A nanobody against an archaeal nucleotidyltransferase domain

A binder for this site had to cover exposed aromatic and aliphatic side chains interspersed with charged ones, spread over helices, strands and loops. Burying nonpolar surface is favorable, but a charge buried alongside it needs a partner to replace the water it loses. The target was the nucleotidyltransferase domain-containing protein of a Candidatus Bathyarchaeota archaeon. All structures and outcomes described here are unverified predictions from a structural model.

Target sequence: MIEDKLSDAISKLAGKVGLRVNSIVLFGSRGKAEELPWSDVDLLIISEGFSNMKRWDRVRLVLENWDYEKPVEPVCLAPNEVSETNPFIWEVCREGVAVMDDGTFNALRTKCLKYLDENGFQRIKYGYVKRR

Starting nanobody: QVQLQESGGGLVQAGGSLRLSCAASGTIIEYSAAGWYRQAPGKEREFVAAINIVGKTFYADSVKGRFTISRDNAKNTVYLQMNSLKPEDTAVYYCAVKPEYSEDYRRPAYWGQGTQVTVSS

Residues are numbered sequentially along each chain, not by an antibody convention. At the start, the nanobody's CDR1 and CDR2 met the target's helical face around Trp56 and Leu63, while its framework lay against the loop bearing Trp38. CDR3 reached across to the target's Glu73 and Phe88. Each round made substitutions in the template, the best nanobody so far, and was judged against it.

Val54Tyr, in the first round, brought a large loss in predicted affinity. Val54 of CDR2 had nestled against the target's Arg60, Leu63 and Glu64. The variant could not be placed on the target reliably, which suggests that a position suited to a compact side chain had no room for a phenol ring.

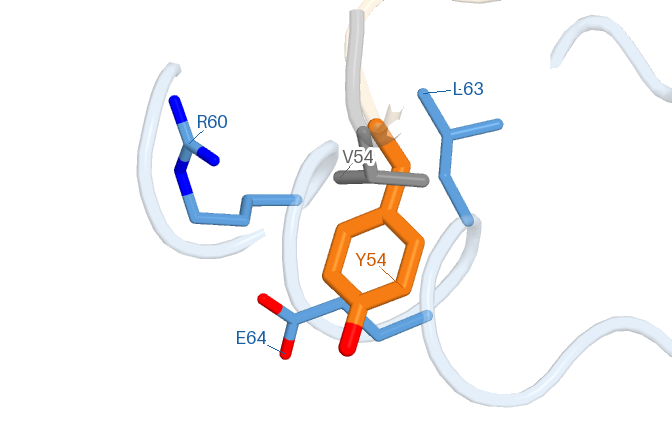
Val54Tyr overlaid on the template's pose near the target's Arg60, Leu63 and Glu64, with the old side chain gray, the new one orange and target residues blue. Throughout, dashed lines are the polar contacts of just the one model drawn; only those that persist from model to model count as bonds in the text.

Predicted binding under Gly35Val was preserved. Gly35 of CDR1 had only grazed the target's Trp38, whereas valine rested against it. CDR3 picked up contacts too, but the nanobody's Asn52 left the target's Leu63. The added nonpolar contact gave no net benefit, and glycine was kept.

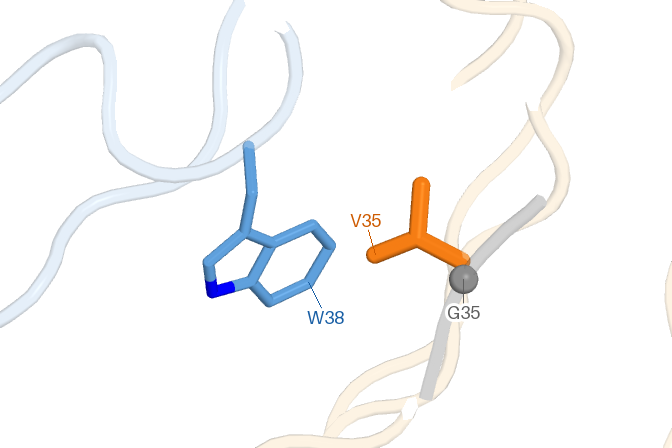
Gly35Val beside the target's Trp38.

Ala34Asp left computed affinity about level. Alanine at this CDR1 position had scarcely reached the target's Trp38, and aspartate found no lasting partner. Elsewhere, the target's Leu63 exchanged the nanobody's Asn52 and Ile53 for Glu100. The charge was probably tolerated because it lay outside the interface, and it was not adopted.

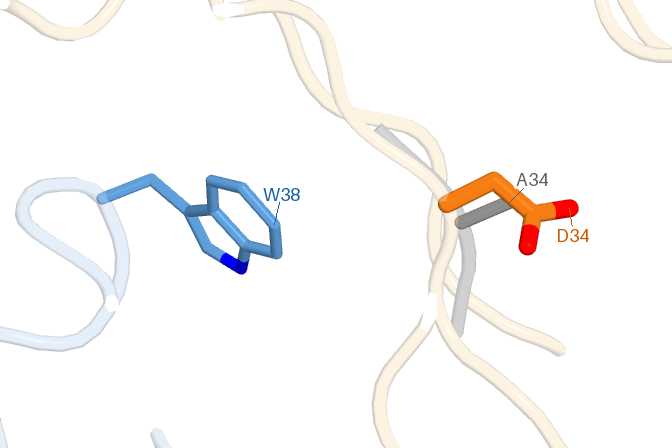
Ala34Asp near the target's Trp38.

In modelled binding, the Phe58Val + Lys98Val variant was severely impaired, and no dependable complex emerged. Phe58 of CDR2 had covered the target's Lys70 and Pro71, while Lys98 of CDR3 had touched Trp38 and formed a salt bridge with Glu73. Valine offers neither a broad ring face nor a charge, so either substitution, or both, could have been responsible.

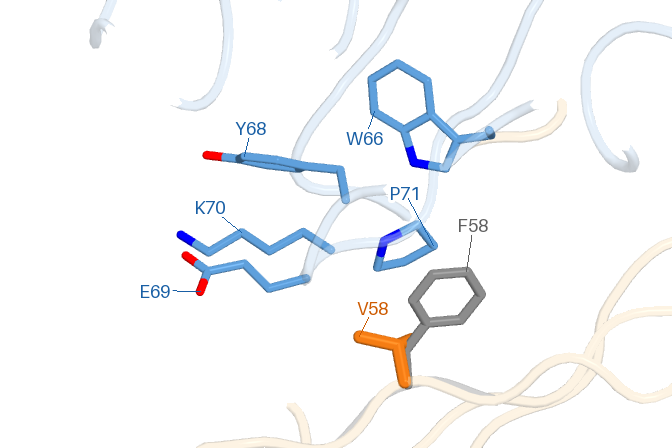
Phe58Val overlaid on the template's pose, with the target's Trp66, Tyr68, Glu69, Lys70 and Pro71.

Tyr105Trp on the nanobody kept predicted binding flat. Tyr105 of CDR3 had contacted the target's Leu77, Asn86, Phe88 and Ile89 and hydrogen-bonded to the backbone of Glu81. Tryptophan retained only Asn86 and Phe88, while the nanobody's Glu100 settled against the target's Val59. The tyrosine stayed, although its particular contacts seemed dispensable.

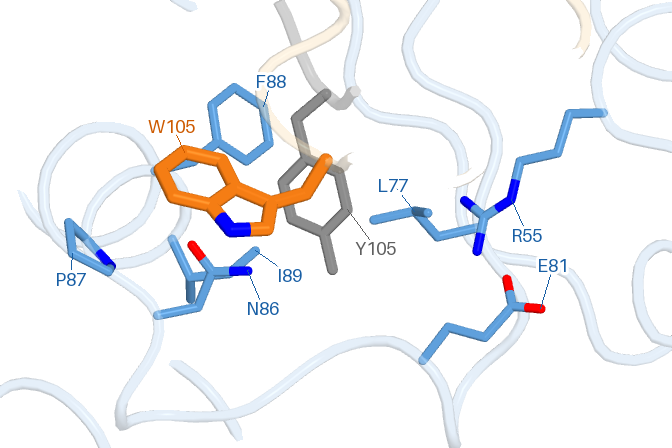
Tyr105Trp among the target's Arg55, Leu77, Glu81, Asn86, Phe88 and Ile89.

With Tyr101Arg in place, the target was predicted to be held about as well as by the template. Tyr101 of CDR3 had leaned on the target's Trp56, and arginine made no persistent contact. That pairing of rings apparently contributed little, and the template was unchanged.

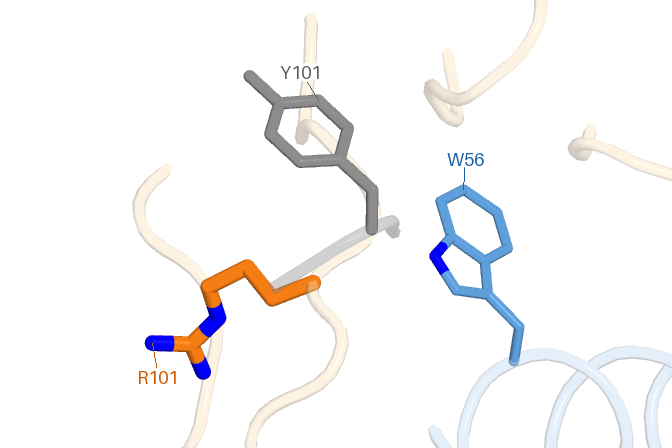
Tyr101Arg near the target's Trp56.

Ala33Leu + Glu100Tyr produced a gain in predicted affinity and became the template. In CDR1, Ala33 had touched the target's Trp38, whereas leucine reached Pro71. In CDR3, Glu100 had merely brushed the target's Trp56 and Val59, while tyrosine lay against both and against Leu63. The nanobody's Lys98 also gained a salt bridge to the target's Asp40. An aromatic ring plausibly suited this nonpolar helical face better than a carboxylate, but the share of each substitution was not resolved.

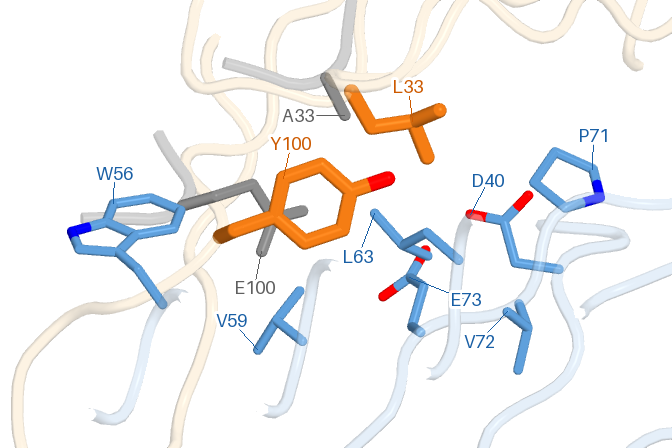
Ala33Leu + Glu100Tyr with the target's Trp56, Val59, Leu63, Pro71 and Glu73.

Computed binding under Ser102Val was improved, and the valine was carried forward. Serine at this CDR3 position had made no stable contact. Valine fitted against the target's Arg55 and Trp56, and its backbone hydrogen-bonded to Arg55, as did the nanobody's Tyr105. A small branched hydrocarbon probably covered the indole and the arginine's aliphatic stem while steadying the loop. This came despite the loss of a hydrogen bond from the nanobody's Lys56 to the backbone of the target's Leu63.

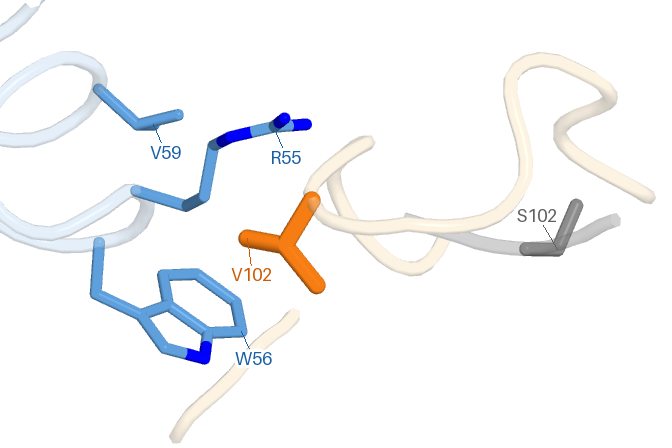
Ser102Val, with the earlier nanobody overlaid on the new pose, beside the target's Arg55, Trp56 and Val59.

Tyr100Val + Arg107Asp lowered computed affinity. Valine kept the target's Trp56 and Val59 but fell short of Leu63 and Pro74, which the tyrosine had reached in this template. Arg107 of CDR3 had formed a salt bridge with the target's Glu73, and aspartate made no lasting contact. Reduced nonpolar coverage and a negative charge near a glutamate were both plausible causes.

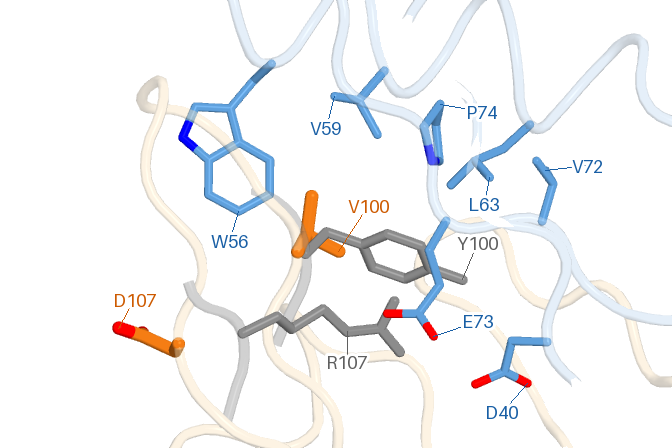
Tyr100Val + Arg107Asp with the target's Trp56, Val59, Leu63, Glu73 and Pro74.

In predicted binding, the Asp104Thr variant was impaired. Neither residue at this CDR3 position held a steady contact with the target. However, the nanobody's Val102 came away from the target's Arg55 and Trp56, and Tyr105 lost its hydrogen bond to Arg55, although Tyr100 gained one to the backbone of Val72. The aspartate may have helped indirectly by supporting the loop's shape.

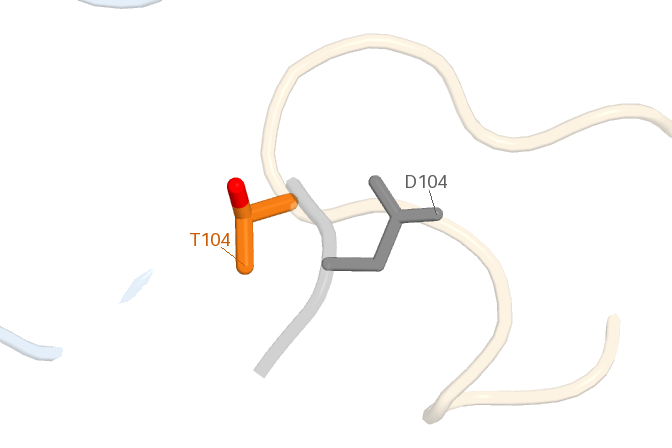
Asp104Thr, with no target residue close enough to be drawn.

Tyr105Met on the nanobody left modelled binding level with the template. Methionine gave up the tyrosine's hydrogen bond to the target's Arg55 and its contacts with Val75, Leu77 and Phe88. Neighbors may have compensated, since the nanobody's Tyr101 met the target's Phe27 and Phe88, and Asp104 hydrogen-bonded to Asn86. Tyrosine was again retained.

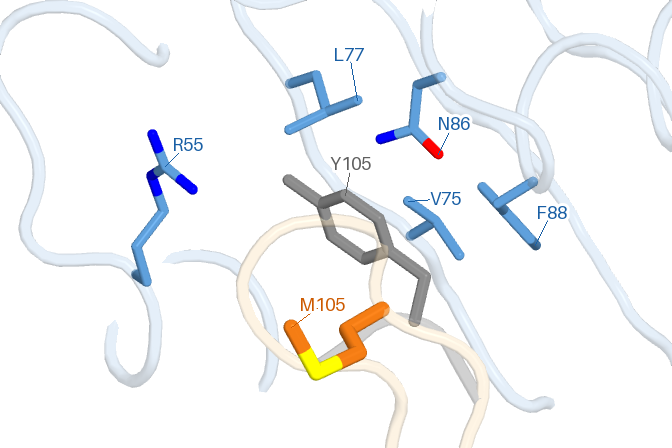
Tyr105Met with the target's Arg55, Val75, Leu77, Asn86 and Phe88.

With Asn52Leu + Tyr100Ile in place, the target was predicted to be engaged far more weakly, and no credible binding arrangement was found. Asn52 of CDR2 had been only in glancing contact with the target's Leu63, whereas Tyr100 had spanned Trp56, Val59, Leu63 and Pro74. Isoleucine would be unlikely to cover that breadth, although leucine might also have disturbed CDR2.

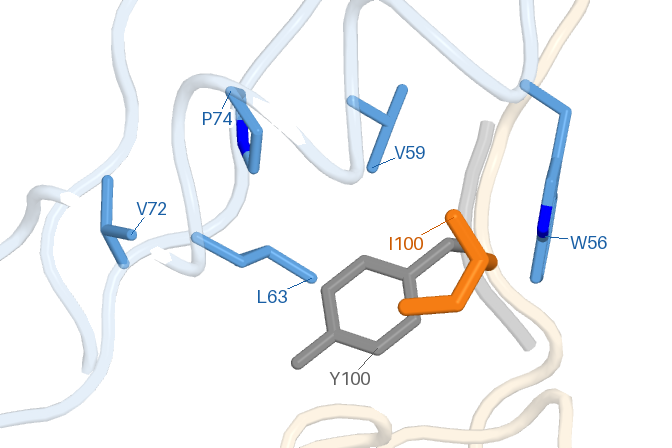
Tyr100Ile beside the target's Trp56, Val59, Leu63, Val72 and Pro74.

Ile53Leu + Tyr101Thr caused a large loss in computed affinity. Leucine kept the CDR2 isoleucine's contacts with the target's Trp56 and Leu63 and added Arg60. Neither tyrosine nor threonine at position 101 had a steady partner in this background. The visible damage lay nearby, where the nanobody's Tyr31 and Val102 left the target's Trp56 and Tyr100 left Leu63. Altered branching at either position may have unsettled the fit along the helix.

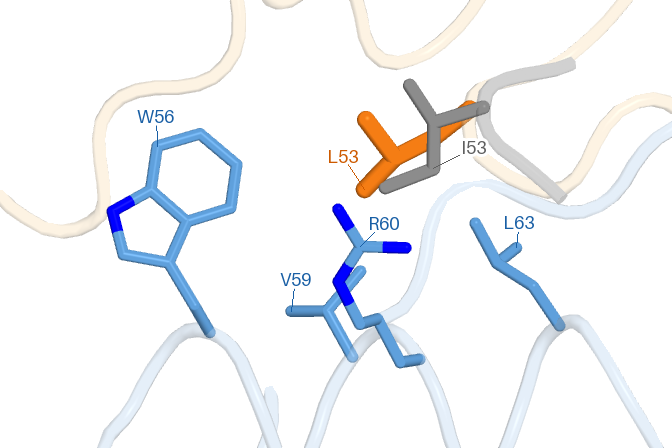
Ile53Leu with the target's Trp56, Val59, Arg60 and Leu63.

Predicted binding under Tyr101Phe + Tyr105Arg was impaired. Phenylalanine, like the tyrosine before it, stayed clear of the target. Arg105 only skimmed the target's Phe88, abandoning Arg55, Val75 and Leu77. Since methionine had shed those contacts without penalty, their loss was an incomplete explanation. A positive charge near the target's Arg55 may have been unfavorable, though the phenylalanine could not be excluded.

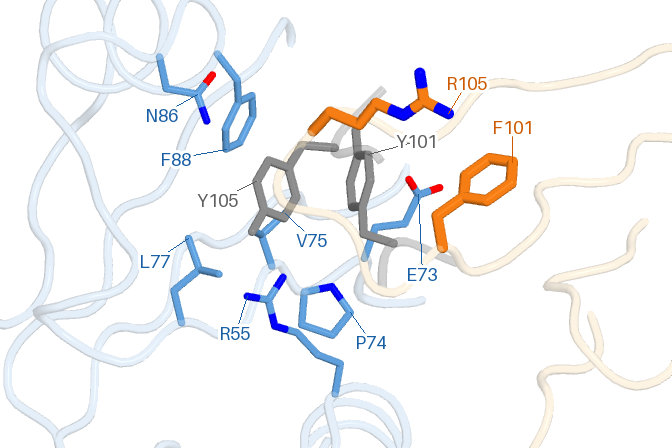
Tyr101Phe + Tyr105Arg with the target's Arg55, Val75, Leu77 and Phe88.

Leu33Ile left modelled affinity essentially the same, and leucine remained. Both isomers rested on the target's Pro71, which seemed indifferent to their branching. The nanobody's Lys56 regained its hydrogen bond to the target's Leu63 backbone, while the Tyr105 bond to Arg55 and the Arg107 salt bridge to Glu73 lapsed without net cost.

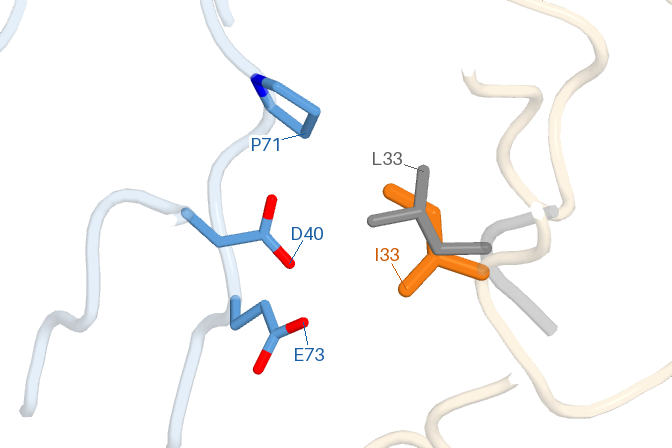
Leu33Ile with the target's Asp40, Pro71 and Glu73.

In predicted binding, the Tyr101Arg variant of the current template was improved, and it was adopted. Where tyrosine had lacked a partner, arginine lay against the target's Phe27 and Val75. The nanobody's Leu33 added contact with the target's Glu73, and Arg107 lost its salt bridge there. Arginine's long stem and flat guanidinium can pack against nonpolar and aromatic groups. The same substitution had been neutral in round six, so the intervening changes had probably repositioned CDR3 to bring this surface within reach.

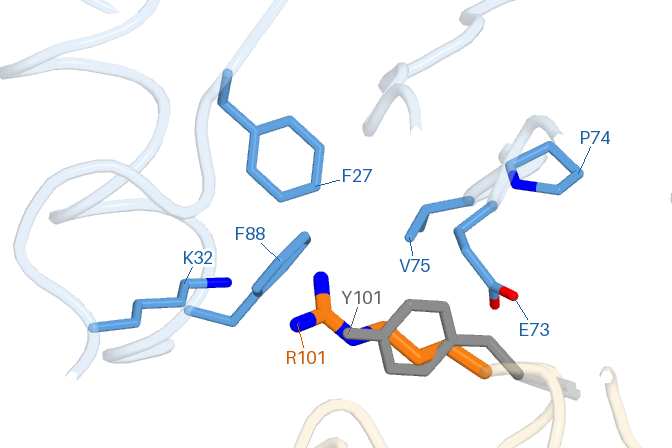
Tyr101Arg with the target's Phe27, Lys32, Glu73, Pro74, Val75 and Phe88.

The best design overall carried Ala33Leu + Glu100Tyr + Tyr101Arg + Ser102Val. Its interface was modelled with confidence, and its predicted binding far exceeded that of the starting nanobody.

Final nanobody: QVQLQESGGGLVQAGGSLRLSCAASGTIIEYSLAGWYRQAPGKEREFVAAINIVGKTFYADSVKGRFTISRDNAKNTVYLQMNSLKPEDTAVYYCAVKPYRVEDYRRPAYWGQGTQVTVSS

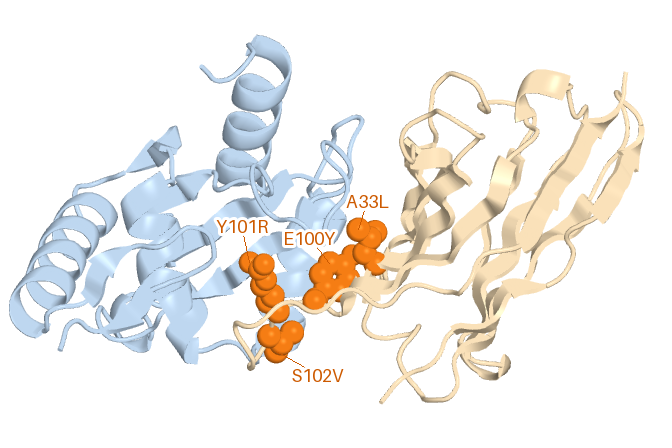
The final complex, with the target pale blue, the nanobody pale orange and the side chains that differ from the start as orange spheres.

The predictions favored close nonpolar coverage of the target's helical face at Trp56, Val59 and Leu63. On the nanobody, this meant a broad aromatic at position 100 and valines at 54 and 102, supported by Tyr31 and Ile53. Beside that core, they favored leucine or isoleucine at 33 against the target's Pro71 and, in the remodelled CDR3, arginine at 101 against Phe27 and Val75. Phe58, over the target's Lys70 and Pro71, and Lys98, paired with Asp40, appeared worth keeping, though they were tested only together. Position 105 accepted large uncharged side chains.

The predictions argued against a bulky ring at 54 and against threonine for Asp104, despite its lack of direct contact. Less certainly, because they came in pairs, they disfavored smaller aliphatic residues at 100, leucine at 52 or 53, threonine or phenylalanine at 101, arginine at 105 and aspartate at 107.